The target is dihydroneopterin aldolase from Alphaproteobacteria.

Target sequence: MAGFTLLRMSRFVADSRTLLVQGLEVECLIGVHRHERSSVQRVLVDVELEVEPNRHGDDLNCVVSYEDVVTAVRRLAADGHIQLVETLADRVATCCLSFDSAVSVNVTVLKPDVLPDAAALGVRVRQTR

Starting nanobody binder, numbered sequentially: QVQLQESGGGLVQAGGSLRLSCAASGRPVSSYSMGWYRQAPGKERELVATITRSGGTIYADSVRGRFTIARDNAKNTVYLQMNSLNPEDTAVYYCNALLIYPGRSRVDLYWGQGTQVTVSS

This is the structural model for those sequences.
Amino acid sequence: MAGFTLLRMSRFVADSRTLLVQGLEVECLIGVHRHERSSVQRVLVDVELEVEPNRHGDDLNCVVSYEDVVTAVRRLAADGHIQLVETLADRVATCCLSFDSAVSVNVTVLKPDVLPDAAALGVRVRQTR
Amino acid sequence: QVQLQESGGGLVQAGGSLRLSCAASGRPVSSYSMGWYRQAPGKERELVATITRSGGTIYADSVRGRFTIARDNAKNTVYLQMNSLNPEDTAVYYCNALLIYPGRSRVDLYWGQGTQVTVSS
Repeated sequence: MAGFTLLRMSRFVADSRTLLVQGLEVECLIGVHRHERSSVQRVLVDVELEVEPNRHGDDLNCVVSYEDVVTAVRRLAADGHIQLVETLADRVATCCLSFDSAVSVNVTVLKPDVLPDAAALGVRVRQTR
Repeated sequence: QVQLQESGGGLVQAGGSLRLSCAASGRPVSSYSMGWYRQAPGKERELVATITRSGGTIYADSVRGRFTIARDNAKNTVYLQMNSLNPEDTAVYYCNALLIYPGRSRVDLYWGQGTQVTVSS
């Protein structure tokens, strides 16, 4: 009976849920070169935040807010000069894992304007609770 | 545009509580994502807590369960309630306002002057 109940509940709730922010453009003082300390670059940020699934009942208060994630990324990108794309990615990932239901996160940080013959250069990091 | 004035810092014994206030002038706090940062001597400034325009909150792991950020739009003020303080919470605390421009990647950050919090053992 317990095994049947667990299986039935899993059919009515998603096995996993991932919040996506894709291609968020931010302005960031980022990079190790002298000119990168005083001139912003556009940076593209992807966030894939895995959360524990729940029955949300179409209630915004029952899910992680996209606005909160986007606001956090913009705030972290704007906070002074950052040397490494890895640093921004790590900070975003750590902040995203502070949501109560967070399980894991992948963060991609890309600099699209560095090389004329590459679409972008950057890093992806994964952090798990 | 917005001007931020922190108050409420001081000396407190470990285990004690303080409430910091950040009074805004020039524009309503409801127009911004508001935040508290802190900087201990010799350390980088770190994010402590934020509250978005819609009221969502984020806390650093080191303060979760002990600190609470709140916004009072009628008083144009943001608060940081700090409970169960320990010496590691000693820092200058800064209020911050994040302005997001719709449809643009540009943001602006506005900072207060800071208020000192010292927690003695």

Every structure and every effect on binding described here comes from computation, not experiment.

## R53Q and I58Q

In the binder's CDR2, Arg53 forms a salt bridge with target Glu67, and Ile58 packs against target Cys95 and Phe99. Do R53Q and I58Q improve complementarity?

No, predicted binding is far worse, and the mutant cannot be placed reliably. Losing a charge and a hydrophobic contact together may be too costly.

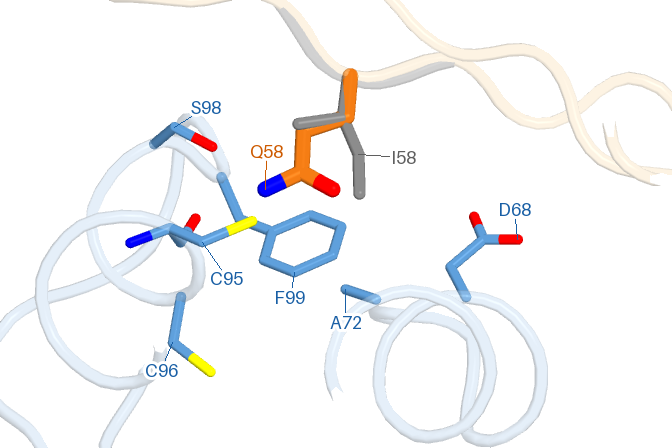
I58Q overlaid on the incumbent's pose near target Cys95 and Phe99, with the old side chain gray, the new orange and target residues blue. Each close-up shows one of several predicted models, with close polar atoms joined by dashes; the discussion ignores those that don't recur across predictions.

## R53M

R53M alone removes the charge facing target Glu67. Is this version a better binder than the incumbent, still the starting design?

No, it is predicted to be poorer. Met53 hardly reaches Glu67, suggesting that the salt bridge is worth keeping.

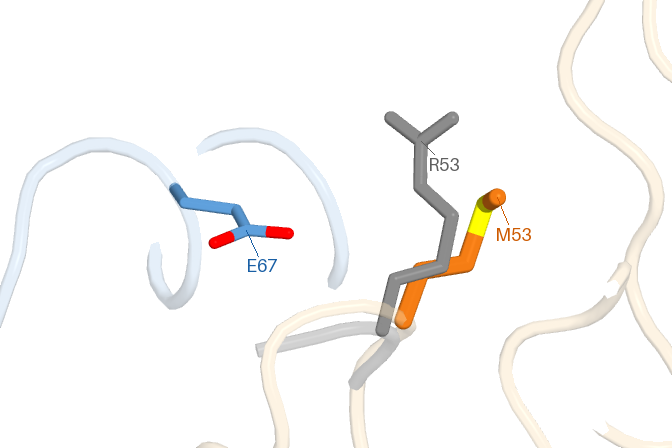
R53M beside target Glu67.

## T52K

CDR2's Thr52 hydrogen-bonds to target Asp68 and lies against it and Thr71. Would binding be better or worse after T52K?

Much worse, by prediction, and no dependable pose emerges. Despite the acidic Asp68 nearby, a long, charged side chain apparently suits this site poorly.

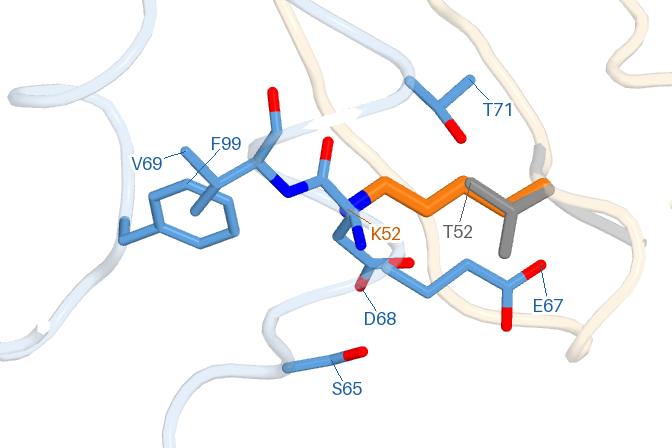
T52K overlaid on the incumbent's pose near target Asp68 and Thr71.

## G56T and S105M

CDR2's Gly56 grazes target Asp68, while CDR3's Ser105 rests on target Glu25 and Val26 and makes a backbone hydrogen bond with target Arg74. Do G56T and S105M damage the interface?

Yes, predicted binding suffers badly, and the pose is uncertain. Both add bulk, and either could be responsible.

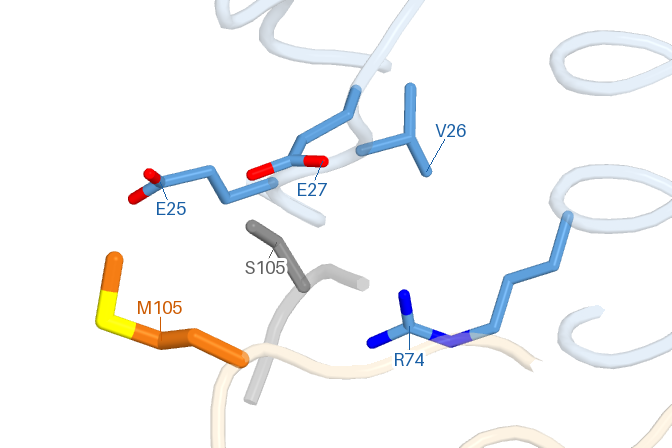
S105M overlaid on the incumbent's pose near target Glu25, Val26 and Arg74.

## I58T and I100E

Binder Ile58 touches target Cys95 and Phe99, and CDR3's Ile100 touches Thr71 and Arg74 on a target helix. Do I58T and I100E improve the fit?

Yes, predicted binding improves, and this mutant becomes the incumbent. Thr58 retains only the Phe99 contact. Glu100 keeps the old packing while adding a hydrogen bond to Thr71 and a salt bridge to Arg74. That pairing plausibly helps, although the replacements arrive together.

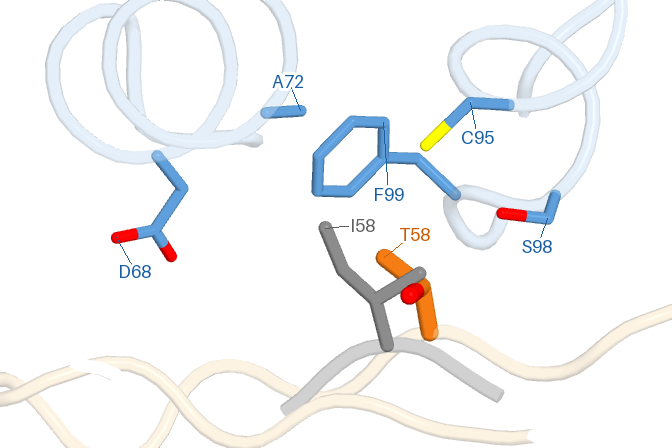
I58T near target Cys95 and Phe99.

## G35F and T50V

CDR1's Gly35 just brushes target Arg75, and CDR2's Thr50 packs against it. Does the G35F, T50V mutant outperform the incumbent?

No, it is predicted to bind less well. Phe35 now lies against Arg75, but Val50 has no lasting contact, and binder Ser33 and Leu47 lose their hold on that arginine. The ring may disturb its surroundings.

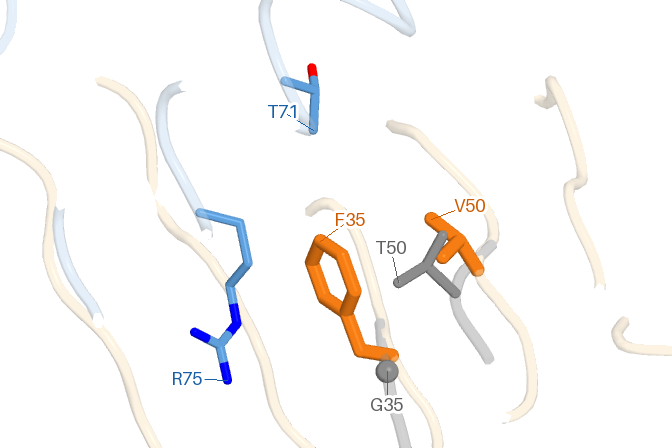
G35F and T50V near target Thr71 and Arg75.

## T50A

Would binding be better or worse after T50A, which shortens that same side chain beside target Arg75?

Neither: predicted binding is similar, so the incumbent stays. Ala50 still touches Arg75, suggesting that the threonine hydroxyl is dispensable.

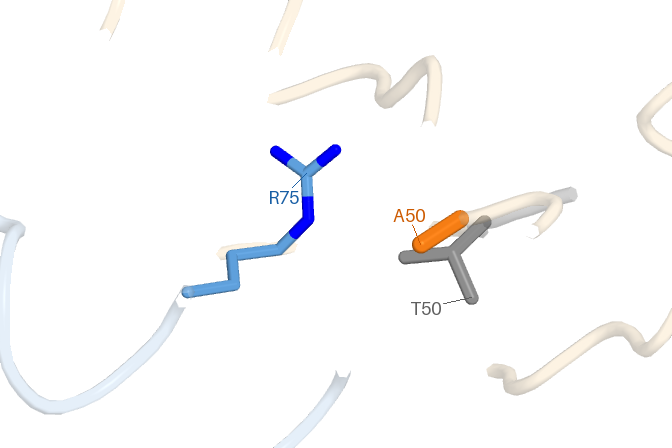
T50A beside target Arg75.

## T52Y

In the incumbent, Thr52 touches and hydrogen-bonds to target Asp68. Does T52Y harm the interface?

No, it benefits predicted binding and is carried forward. Tyr52 gives up the hydrogen bond but spreads across target Asp68, Thr71, Ala72 and Phe99. A broad, neutral ring seems to fill this partly hydrophobic patch, so size alone is unlikely to explain lysine's result.

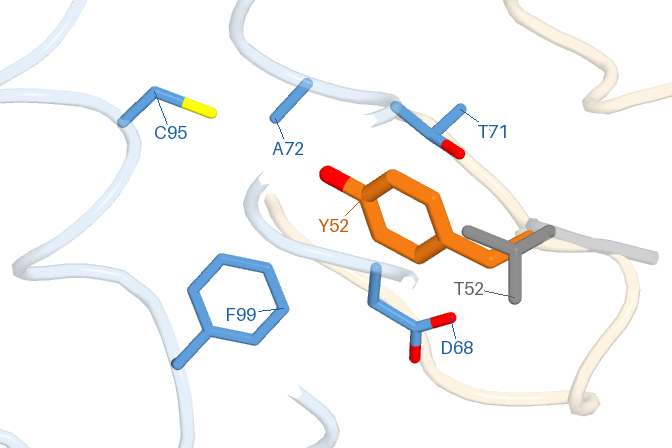
T52Y among target Asp68, Thr71, Ala72 and Phe99.

## N96K and S105I

In CDR3, Asn96 hydrogen-bonds to target Arg75, and Ser105 sits against target Glu25 and Val26. Do N96K and S105I improve complementarity?

No, predicted binding worsens sharply, with no trustworthy pose. Lysine could repel Arg75, or isoleucine could crowd the target strand; the pair cannot distinguish these.

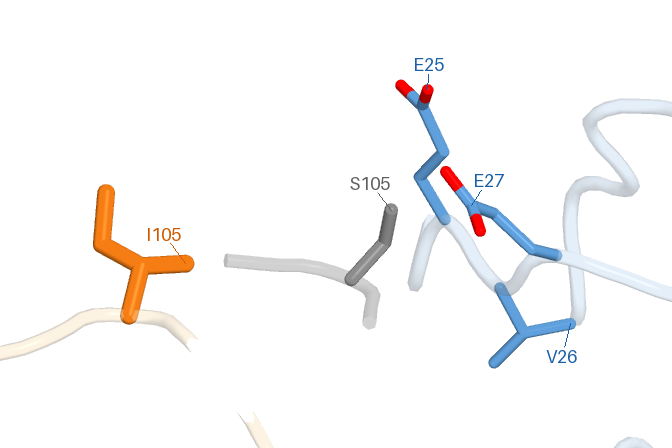
S105I overlaid on the incumbent's pose near target Glu25, Val26 and Glu27.

## E100Y

Binder Glu100 hydrogen-bonds to target Thr71 and pairs with target Arg74. Is the E100Y version the better binder?

No, it is predicted to be far poorer, and its placement is unresolved. Tyrosine removes the negative charge and may also be too bulky here.

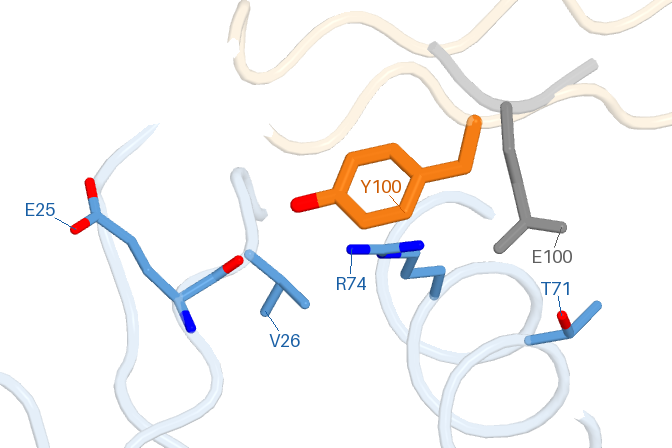
E100Y overlaid on the incumbent's pose near target Thr71 and Arg74.

## G35Q

Binder Gly35 makes only glancing contact with target Arg75. Would binding be better or worse after G35Q?

Far worse in the model, which finds no convincing pose. Together with the Phe35 mutant, this suggests little room for a large side chain.

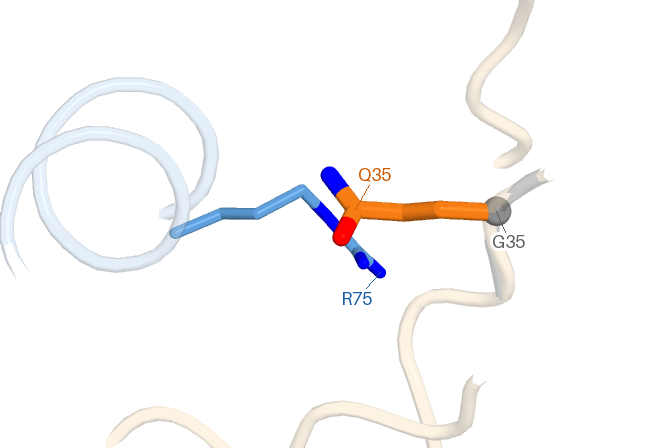
G35Q overlaid on the incumbent's pose beside target Arg75.

## E100L

Does E100L, putting a hydrocarbon in place of the acid that bonds to target Thr71 and Arg74, damage the interface?

Yes, predicted binding suffers. Leu100 packs against both residues but makes neither the hydrogen bond nor the salt bridge. This supports a role for glutamate's polar contacts beyond simply filling space.

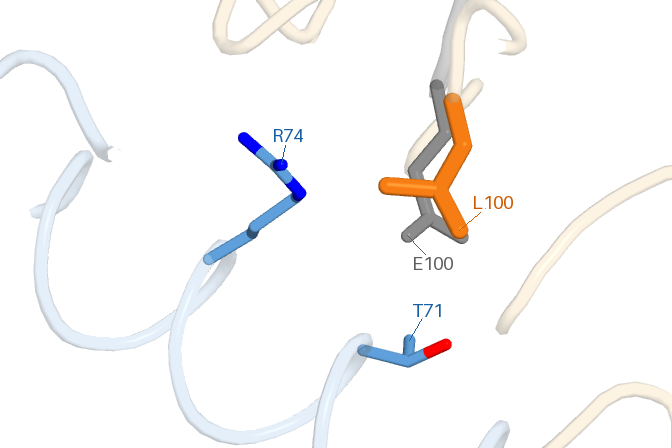
E100L beside target Thr71 and Arg74.

## S33D and T58M

CDR1's Ser33 hydrogen-bonds to target Arg75 through both backbone and side chain, and binder Thr58 touches target Ser98 and Phe99. Do S33D and T58M improve the fit?

No, predicted binding falls steeply. Asp33 touches target Thr71 and keeps the backbone bond, but forms no salt bridge with Arg75. Met58 trades Phe99 for target Cys95. Binder Tyr52 and Glu100 also lose some packing, so the disruption may spread, though neither replacement can be singled out.

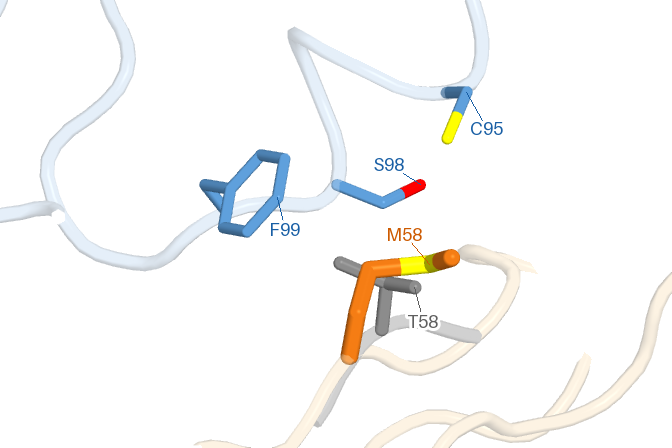
T58M near target Cys95, Ser98 and Phe99.

## L109I

CDR3's Leu109 leans on target Ala78. Does L109I make a better binder than the incumbent?

No, the two are predicted to be on par, and leucine stays. Ile109 keeps the contact, so either hydrophobic shape seems adequate.

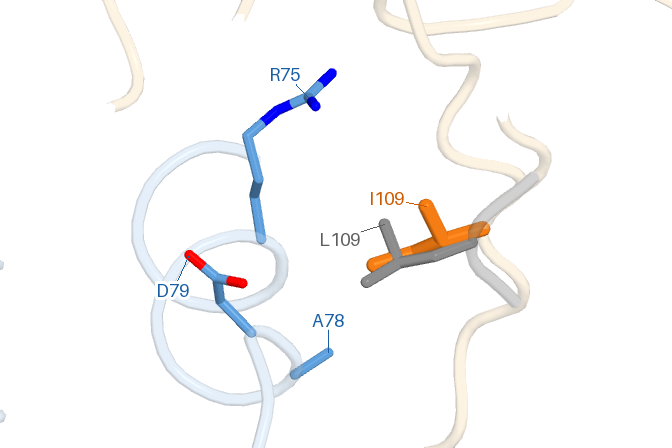
L109I near target Arg75, Ala78 and Asp79.

## G56H

Binder Gly56 scarcely meets target Asp68. Would binding be better or worse after G56H?

Neither: it is expected to be similar, and glycine is retained. His56 hydrogen-bonds to Asp68, while binder Arg64 loses its packing on target Ser98. An extra hydrogen bond evidently need not bring a net gain.

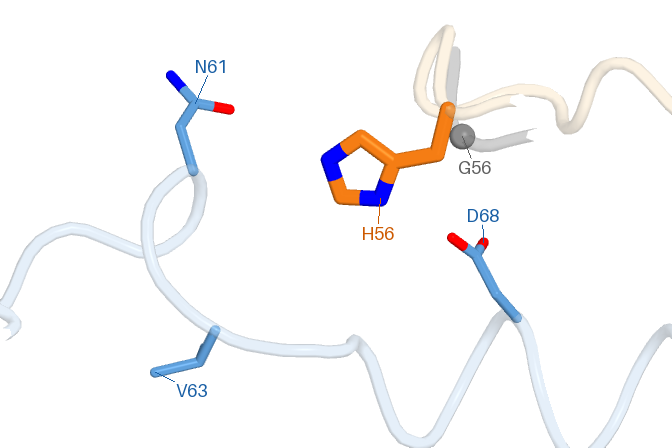
G56H near target Asn61, Val63 and Asp68.

## Y52R

Binder Tyr52 covers target Asp68, Thr71, Ala72 and Phe99. Does Y52R damage the interface?

Yes, predicted binding suffers severely, and no credible pose is found. As with lysine, a flexible, positive side chain probably fits this partly hydrophobic site badly.

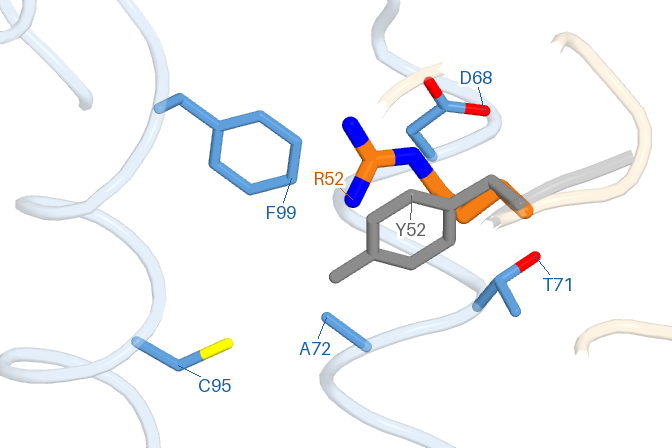
Y52R overlaid on the incumbent's pose near target Asp68, Thr71, Ala72 and Phe99.

## What this target wants

The best design carries T52Y, I58T and I100E. It has a confidently modelled interface and is predicted to bind far better than the start.

Final sequence: QVQLQESGGGLVQAGGSLRLSCAASGRPVSSYSMGWYRQAPGKERELVATIYRSGGTTYADSVRGRFTIARDNAKNTVYLQMNSLNPEDTAVYYCNALLEYPGRSRVDLYWGQGTQVTVSS

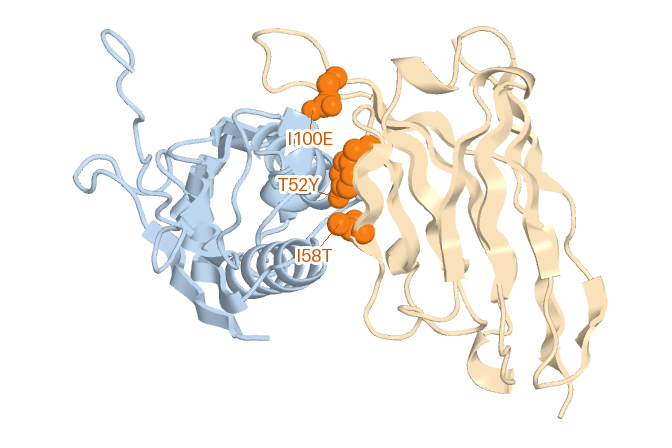
The final complex, with the target pale blue, the binder pale orange and changed side chains as orange spheres.

The predictions favor a binder that covers the target helix from Asp68 to Ala78. They prefer tyrosine at binder position 52, reaching across to target Phe99, and glutamate at 100, bonding to target Thr71 and Arg74. Arginine is preferred to methionine at 53, although its salt bridge is not evident in the final model. Threonine serves at 58, but is never assessed alone.

Target Arg75 is held by hydrogen bonds from binder Ser33 and Asn96 and by packing from Leu47 and Leu98. Framework residues Glu44 and Arg45 add salt bridges to target Arg91 and Asp79, respectively, though neither is varied. Binder positions 50, 56 and 109 tolerate alanine, histidine and isoleucine, respectively, without predicted gain.

The predictions disfavor positive charge at binder position 52, leucine or tyrosine at 100, and large side chains at 35. Enlarging Ser105 also looks risky, though that evidence comes only from paired replacements.